The target is the Phage-Barnase-EndoU-ColicinE5/D-RelE like nuclease 2 domain-containing protein.

Target sequence: MESECIARSKNQVPIRLTEERWLHIVTSHTEMNGNILELIKTIEDPETITKGVSDELRCIRFFPNTHLGPKYLMVAYKELSPNDGFIITAYKTSTIRKLIGREIIWTKQS

Starting minibinder sequence: DIVRRYRRKLRRIVKRIIRRQMKNGESEDEVRREILKAVKAFRRTIGGRLRNRHSRRAYMLLFDSAFDLALEYLREWRRRRRRRQ

Predicted starting complex, target first:
């Protein structure tokens, strides 16, 4: 499982991303193709973390200069234990409104 | 360097699979399964050289770049099937 770890979350949980999951993400959200580094940055240095569906967490980060212009990146993930988590999905959106409609559990200061 | 060499090898493998699958008329799901199988086999051949989190990031970047080509060929394959119908 450590060999599939791509990032550590704000809670220092190792977060896995498999080839199958990445393929699913980029076929469902084509704007994510070529953006693994931005996904990693969003997990490691989020601006906001909200709850998702059930036990999901969502990291949100603004990127002013993407190939599609300014975008928010959302990364949905789970933390199964202090030593295991995984990416569920990710996408880009131009507005934060729908993203912050869920319960905010952490926000980066300053 | 070795990262560029691995990227080229993976892209050739994926391209060859797609070309074969298009010729054989296989479904999109069958193509995806074969690509994933080939990628997993490729990961094992380079696994000894990519042993930590930063190596996983490098590998996933290689994987993602190979699928630029795969997505284009899958789109073309779907267009050809629609025209035949």
């Amino acid at each position: 499982m450590e060999s599939e770890c791509i990032a550590r979350s704000k809670n220092q949980v190792p977060i896995r991303l498999t080839e199958e999951r990445w393929l699913h993400i980029v076929t469902s959200h084509t704007e994510m193709n070529g953006n693994i580094l931005e996904l990693i940055k969003t997990i490691e240095d989020p601006e906001t973390i909200t709850k998702g569906v059930s036990d999901e967490l969502r990291c949100i980060r603004f990127f002013p200069n993407t190939h599609l212009g300014p975008k928010y990146l959302m990364v949905a993930y789970k933390e199964l234990s202090p030593n295991d988590g995984f990416i569920i999905t990710a996408y880009k959106t131009s507005t934060i409104r729908k993203l912050i409609g869920r319960e905010i559990i952490w926000t980066k200061q300053s | 360097d070795i990262v560029r060499r691995y990227r080229r090898k993976l892209r050739r493998i994926v391209k060859r699979i797609i070309r074969r699958q298009m010729k054989n008329g296989e479904s999109e799901d069958e193509v995806r399964r074969e690509i994933l199988k080939a990628v997993k086999a490729f990961r094992r051949t380079i696994g000894g050289r990519l042993r930590n989190r930063h190596s996983r990031r490098a590998y996933m970047l290689l994987f993602d770049s190979a699928f630029d080509l795969a997505l284009e060929y899958l789109r073309e394959w779907r267009r050809r099937r629609r025209r035949r119908q």

Every structure and outcome described here is a computer prediction, and none has been tested by measuring binding.

## Trial 1: R43V

Arg43, in the binder's second helix, hydrogen bonds to target Ser3 and forms salt bridges with target Glu4 and Glu19. With R43V, predicted affinity increases, and this variant becomes the working design.

Valine makes no lasting contact with the target, so the benefit is probably indirect. Binder Lys40 now rests against target Glu19, Arg56 reaches target Ser3, and Asp64 gains a hydrogen bond to the backbone of target Asn35. Binder Arg53 leaves target Cys5 and Ile6 and no longer sits near the like charge of target Arg8. These adjustments may outweigh the lost salt bridges.

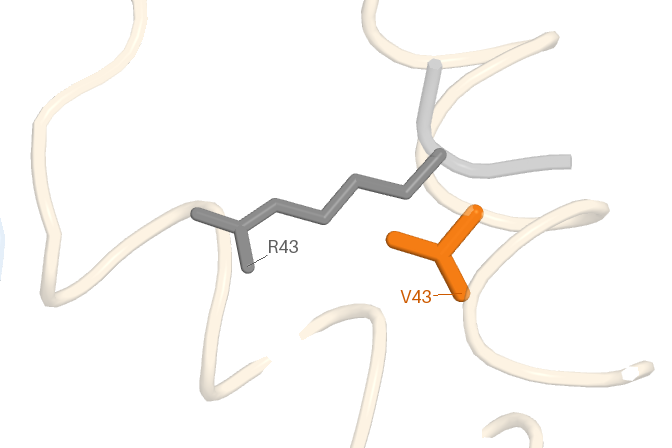
R43V with the old binder overlaid on the new pose, old side chain gray and new one orange; target residues, blue in these close-ups, are too distant to appear here. The close-ups each come from a single predicted structure, whose polar contacts are dashed; the description keeps to bonds found in a majority of the models.

## Trial 2: L71A

Leu71, in the binder's third helix, only grazes target Asn33. The L71A variant is inferior by the score and is set aside.

Alanine touches target Val26, and the binder shifts. Its Phe63 gains target Ile36 and its Phe67 gains target Glu19, while its Arg56 trades target Ser3, Glu4 and Cys5 for a hydrogen bond to the Ile6 backbone. Leucine's bulk may help set how the helix lies, even with little direct contact.

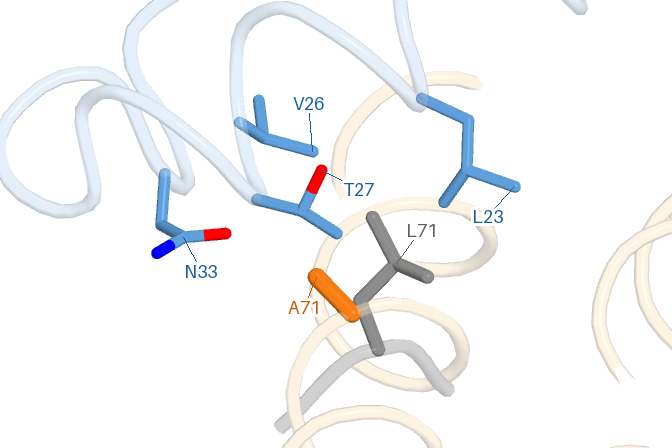
L71A with the old binder overlaid on the new pose, near target Leu23, Val26, Thr27 and Asn33.

## Trial 3: Y59F/D64T

Both positions lie in the third helix. Binder Tyr59 lies against target Glu19 and hydrogen bonds to it, while binder Asp64 hydrogen bonds to target Trp22 and the backbone of Gly34, Asn35 and Ile36. Predicted binding is weaker with Y59F/D64T, so neither substitution is kept.

Phenylalanine still touches Glu19, and threonine still touches Trp22 and Ile36, but the hydrogen bonds at both positions are gone. Their loss is the likely cost, though the share due to each substitution is unknown.

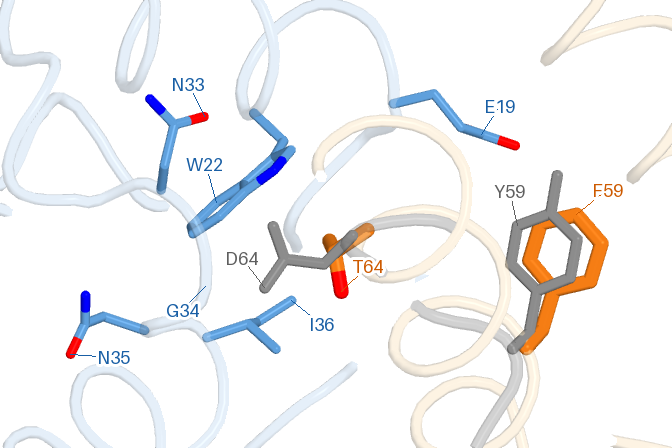
Y59F/D64T with target Glu19, Trp22 and the stretch from Asn33 to Ile36.

## Trial 4: D64Y

D64Y puts an aromatic ring in place of the binder aspartate that bonds to target Trp22 and the Gly34 to Ile36 backbone. The predicted effect is strongly negative, and Asp64 stays.

The complex can no longer be modelled with confidence, so the contacts of tyrosine are unknown. A compact carboxylate can accept hydrogen bonds from several nearby NH groups at once, which probably neither tyrosine nor threonine can reproduce.

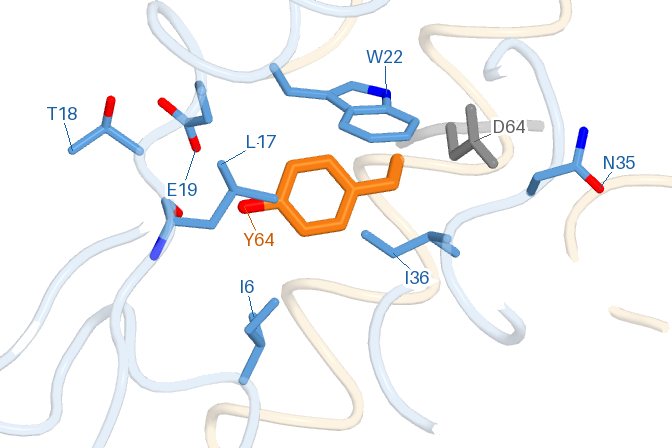
D64Y with target residues including Glu19, Trp22, Asn35 and Ile36.

## Trial 5: M60L/D68S

Binder Met60, in the third helix, nestles among target Ile6, Leu17, Glu19, Trp22 and Ile36, and Asp68, two turns on, touches target Asn33. With M60L/D68S, predicted affinity decreases, and the working design is unchanged.

Leucine keeps methionine's partners except Trp22, while serine only brushes Asn33 and Gly34. Binder Lys40 also loses target Glu19, and Arg56 loses target Ser3. The shorter, branched leucine may fill this largely hydrophobic pocket less well, but this trial cannot separate the two substitutions.

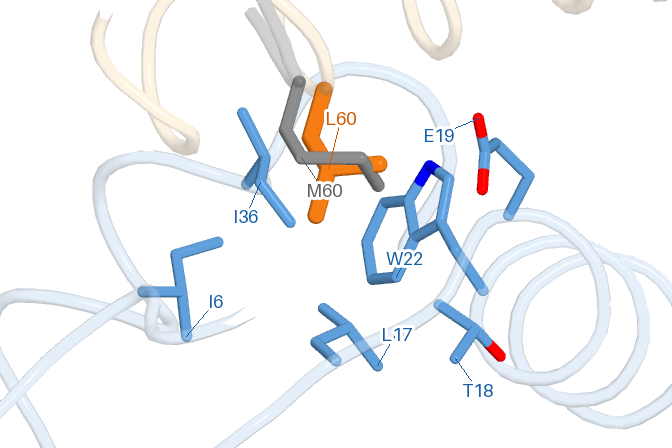
M60L with target Ile6, Leu17, Thr18, Glu19, Trp22 and Ile36.

## Trial 6: M60T

M60T places a small polar side chain where the binder's methionine spans the target pocket from Ile6 to Trp22. This variant is expected to be a much weaker binder and is discarded.

No reliable pose emerges. Threonine is probably too short to fill the pocket, and its hydroxyl is a poor match for a nonpolar lining.

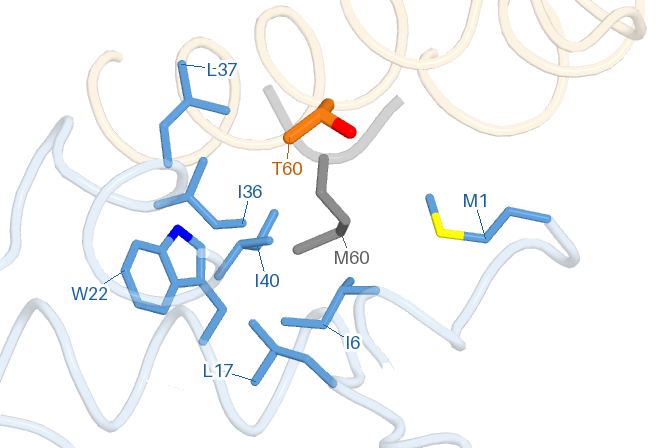
M60T with target residues including Ile6, Leu17, Trp22 and Ile36.

## Trial 7: M60R

M60R swaps the same methionine, which touches target Ile6, Leu17, Glu19, Trp22 and Ile36, for a long, charged residue. The result is far inferior by the score, so Met60 remains.

Again the binder's placement is uncertain. Length alone appears insufficient: burying a charge among hydrophobic side chains is usually costly, even with a glutamate nearby.

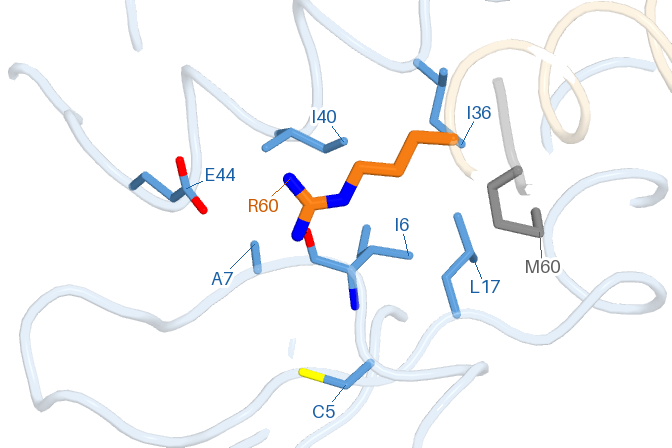
M60R with target residues including Ile6, Leu17, Ile36, Ile40 and Glu44.

## Trial 8: L61Q/F67I

In the binder's third helix, Leu61 leans on target Leu37, and Phe67 covers target Leu23 and Val26. Predicted binding is stronger with L61Q/F67I, and both substitutions join R43V in the working design.

Glutamine touches Ile36 as well as Leu37, while isoleucine keeps Leu23 and gives up Val26. The smaller isoleucine might let the helix seat more comfortably, but the contacts offer no clear explanation, and neither substitution can be credited alone.

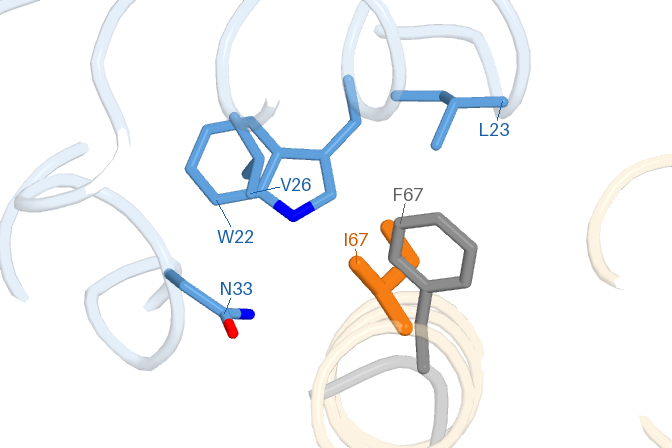
F67I with target Trp22, Leu23, Val26 and Asn33.

## Trial 9: Q61L/F63Y

Binder Gln61 contacts target Ile36 and Leu37, and Phe63, in the same helix, sits against target Glu19 and Trp22. The predicted effect of Q61L/F63Y is negative, so Gln61 and Phe63 are retained.

Both new residues keep the same partners, but binder Ile67 loses target Leu23. Tyrosine's hydroxyl finds no hydrogen bond on the target and may nudge the helix, although the return to leucine could equally be responsible.

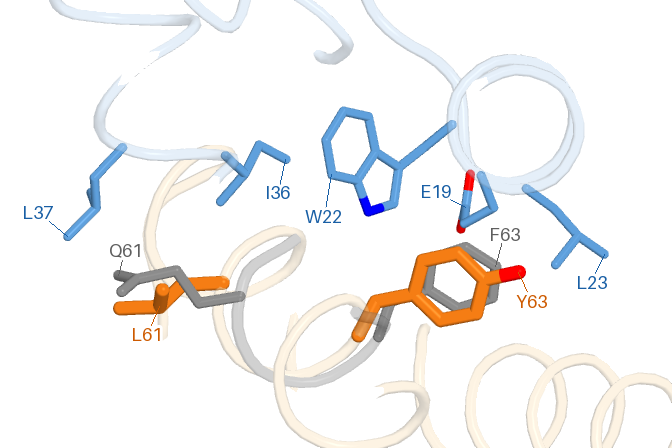
Q61L/F63Y with target Glu19, Trp22, Leu23, Ile36 and Leu37.

## Trial 10: Y59R

Y59R introduces a positive charge where the binder's tyrosine both touches and hydrogen bonds to target Glu19. Predicted affinity decreases, and Tyr59 is kept.

Arginine forms no salt bridge with Glu19 and merely skims target Ser3, while binder Met60 picks up target Thr18. Together with the phenylalanine variant, this suggests that the position benefits from a ring that holds a hydrogen bond donor against the glutamate.

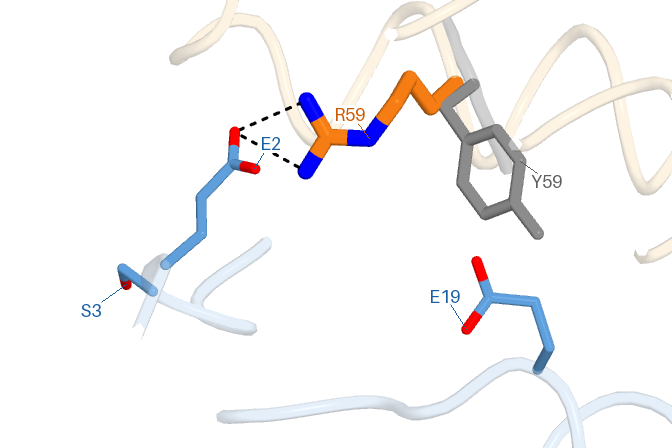
Y59R with target Glu2, Ser3 and Glu19.

## Trial 11: D68S

In the current working design, binder Asp68 makes only marginal contact with target Asn33. With D68S alone, predicted binding is much stronger, and Ser68 is carried forward.

Serine sits against Asn33 and hydrogen bonds both to it and to the backbone of target Gly34. Binder Arg32 and Leu71 also gain contact with target Leu23. A small, neutral hydroxyl probably fits this loop more closely than a carboxylate. Serine did not form these bonds in trial 5, so its value may depend on the residues at binder positions 60, 61 and 67, which differed there.

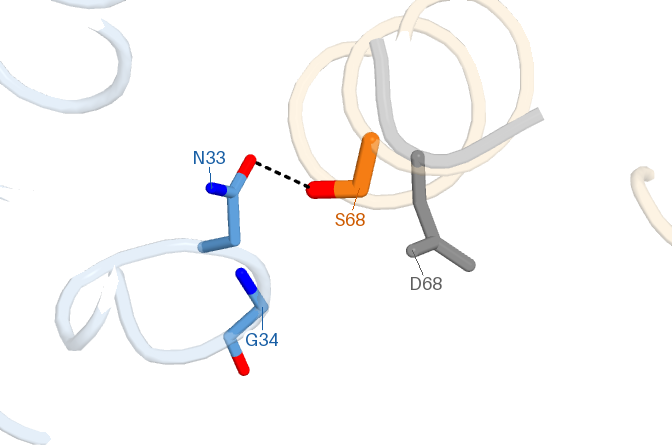
D68S with target Asn33 and Gly34.

## Trial 12: L71A

L71A is tried again, now that binder Leu71 rests on target Leu23. The variant is far inferior by the score and is not adopted.

Alanine has only glancing contact with target Leu23, Val26, Thr27 and Asn33, and the binder moves. Its Phe63 and Ile67 find additional partners, but its Arg56 loses the bonds to target Glu19 and the Leu17 backbone, and its Arg57 leaves target Ile40. As in trial 2, leucine seems to brace the whole helix, and its contact with Leu23 may explain the larger penalty here.

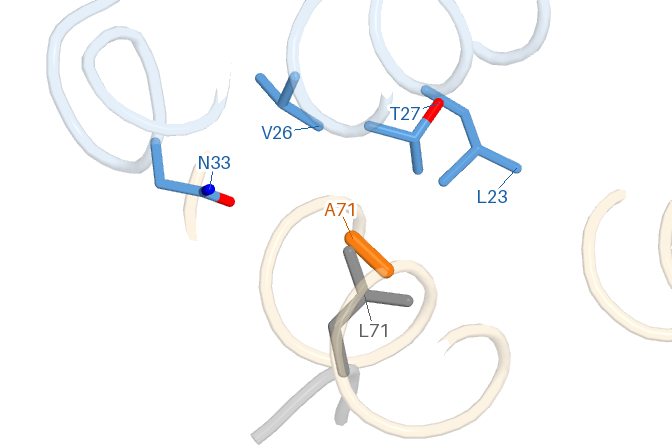
L71A with target Leu23, Val26, Thr27 and Asn33.

## Trial 13: M60T

M60T is also repeated in the present working design, where binder Met60 still contacts target Ile6, Leu17, Glu19, Trp22 and Ile36. Predicted binding is weaker, and methionine stays.

This time a pose is obtained, with threonine at the fringe of target Ile36, Leu37 and Ile40. Binder Arg56 loses its bonds to target Leu17 and Glu19, and Tyr59 no longer lies against Glu19. Filling the pocket therefore appears to support the neighboring contacts too.

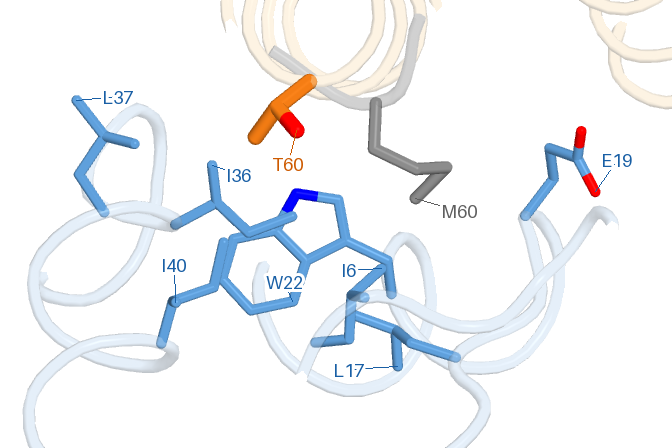
M60T with target residues including Ile6, Leu17, Trp22, Ile36, Leu37 and Ile40.

## Trial 14: H54N

His54 lies in the binder loop before the third helix and has no persistent target partner. With H54N, predicted affinity is essentially unchanged, and the working design keeps histidine.

Asparagine also stays clear of the target, which probably explains why this exchange of polar residues matters so little.

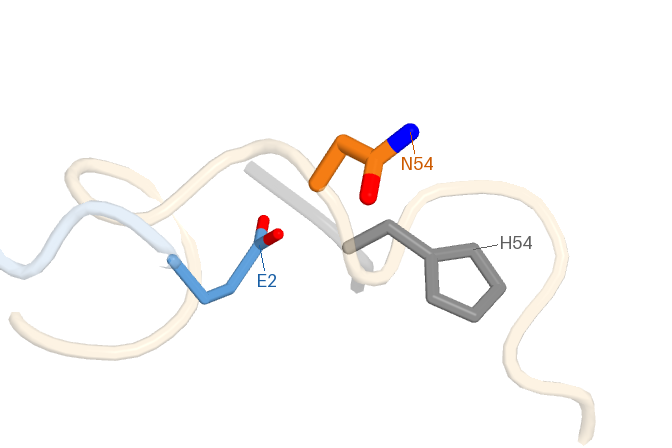
H54N with target Glu2.

## Trial 15: R80L

Arg80, near the end of the binder's third helix, has no regular contact with the target. The predicted effect of R80L is neutral, and it is not carried forward.

Leucine makes no contact either. The position is likely too far from the target for its charge or hydrophobicity to count.

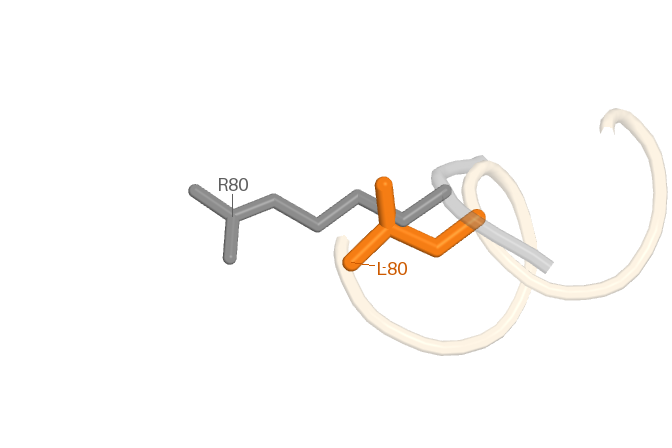
R80L, with no target residue near enough to be shown.

## Trial 16: L36H

Leu36, in the binder's second helix, lies across target Glu19, Glu20 and Leu23. The L36H variant is expected to be a much weaker binder, so leucine is retained.

Histidine keeps only Leu23. Binder Arg32 loses target Leu23, Lys40 loses target Glu19, and Ser68 sits less snugly against target Asn33. A flat, polar ring probably fits poorly over Leu23 and the aliphatic parts of the glutamates, loosening both helices.

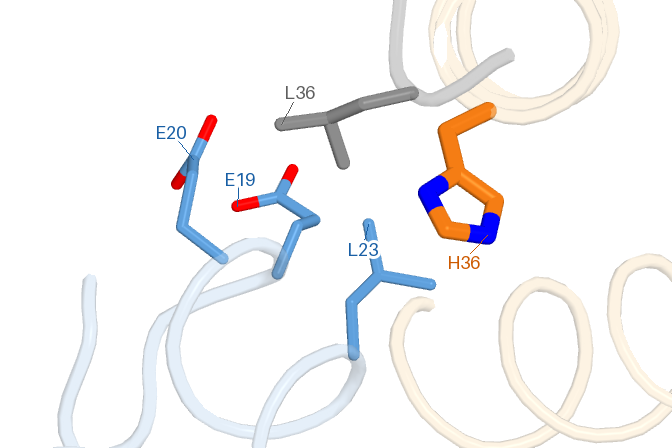
L36H with target Glu19, Glu20 and Leu23.

## The best design and what the target favors

The best design is the one reached in trial 11, carrying R43V/L61Q/F67I/D68S. Its interface is modelled with confidence, and its predicted binding is much stronger than that of the starting minibinder.

Final sequence: DIVRRYRRKLRRIVKRIIRRQMKNGESEDEVRREILKAVKAFVRTIGGRLRNRHSRRAYMQLFDSAISLALEYLREWRRRRRRRQ

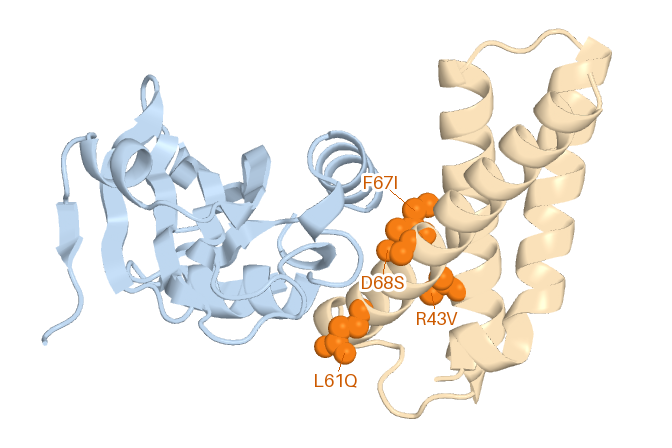
The whole final complex, with the target pale blue, the binder pale orange and the side chains that differ from the start as orange spheres.

The predictions favor a long, flexible, nonpolar side chain at binder position 60, where methionine fills the pocket formed by target Ile6, Leu17, Trp22 and Ile36, with Phe63 alongside on Trp22. They also favor aliphatic cover for target Leu23, supplied by binder Leu36, Ile67 and Leu71.

Around this core, the target loop from Asn33 to Asn35 suits short hydrogen bonding residues: aspartate at binder position 64 and serine at 68. Target Glu19 is met by binder Tyr59 and Arg56, and target Glu44 by binder Arg57, although these two arginines were never varied. Valine is preferred to arginine at binder position 43 despite the lost salt bridges. Gln61 and Ile67 are supported only as a pair, and positions 54 and 80 appear indifferent to the substitutions tried.

On the binder, the predictions argue against a short or charged residue at 60, a bulky ring at 64, arginine at 59, histidine at 36 and trimming Leu71 to alanine.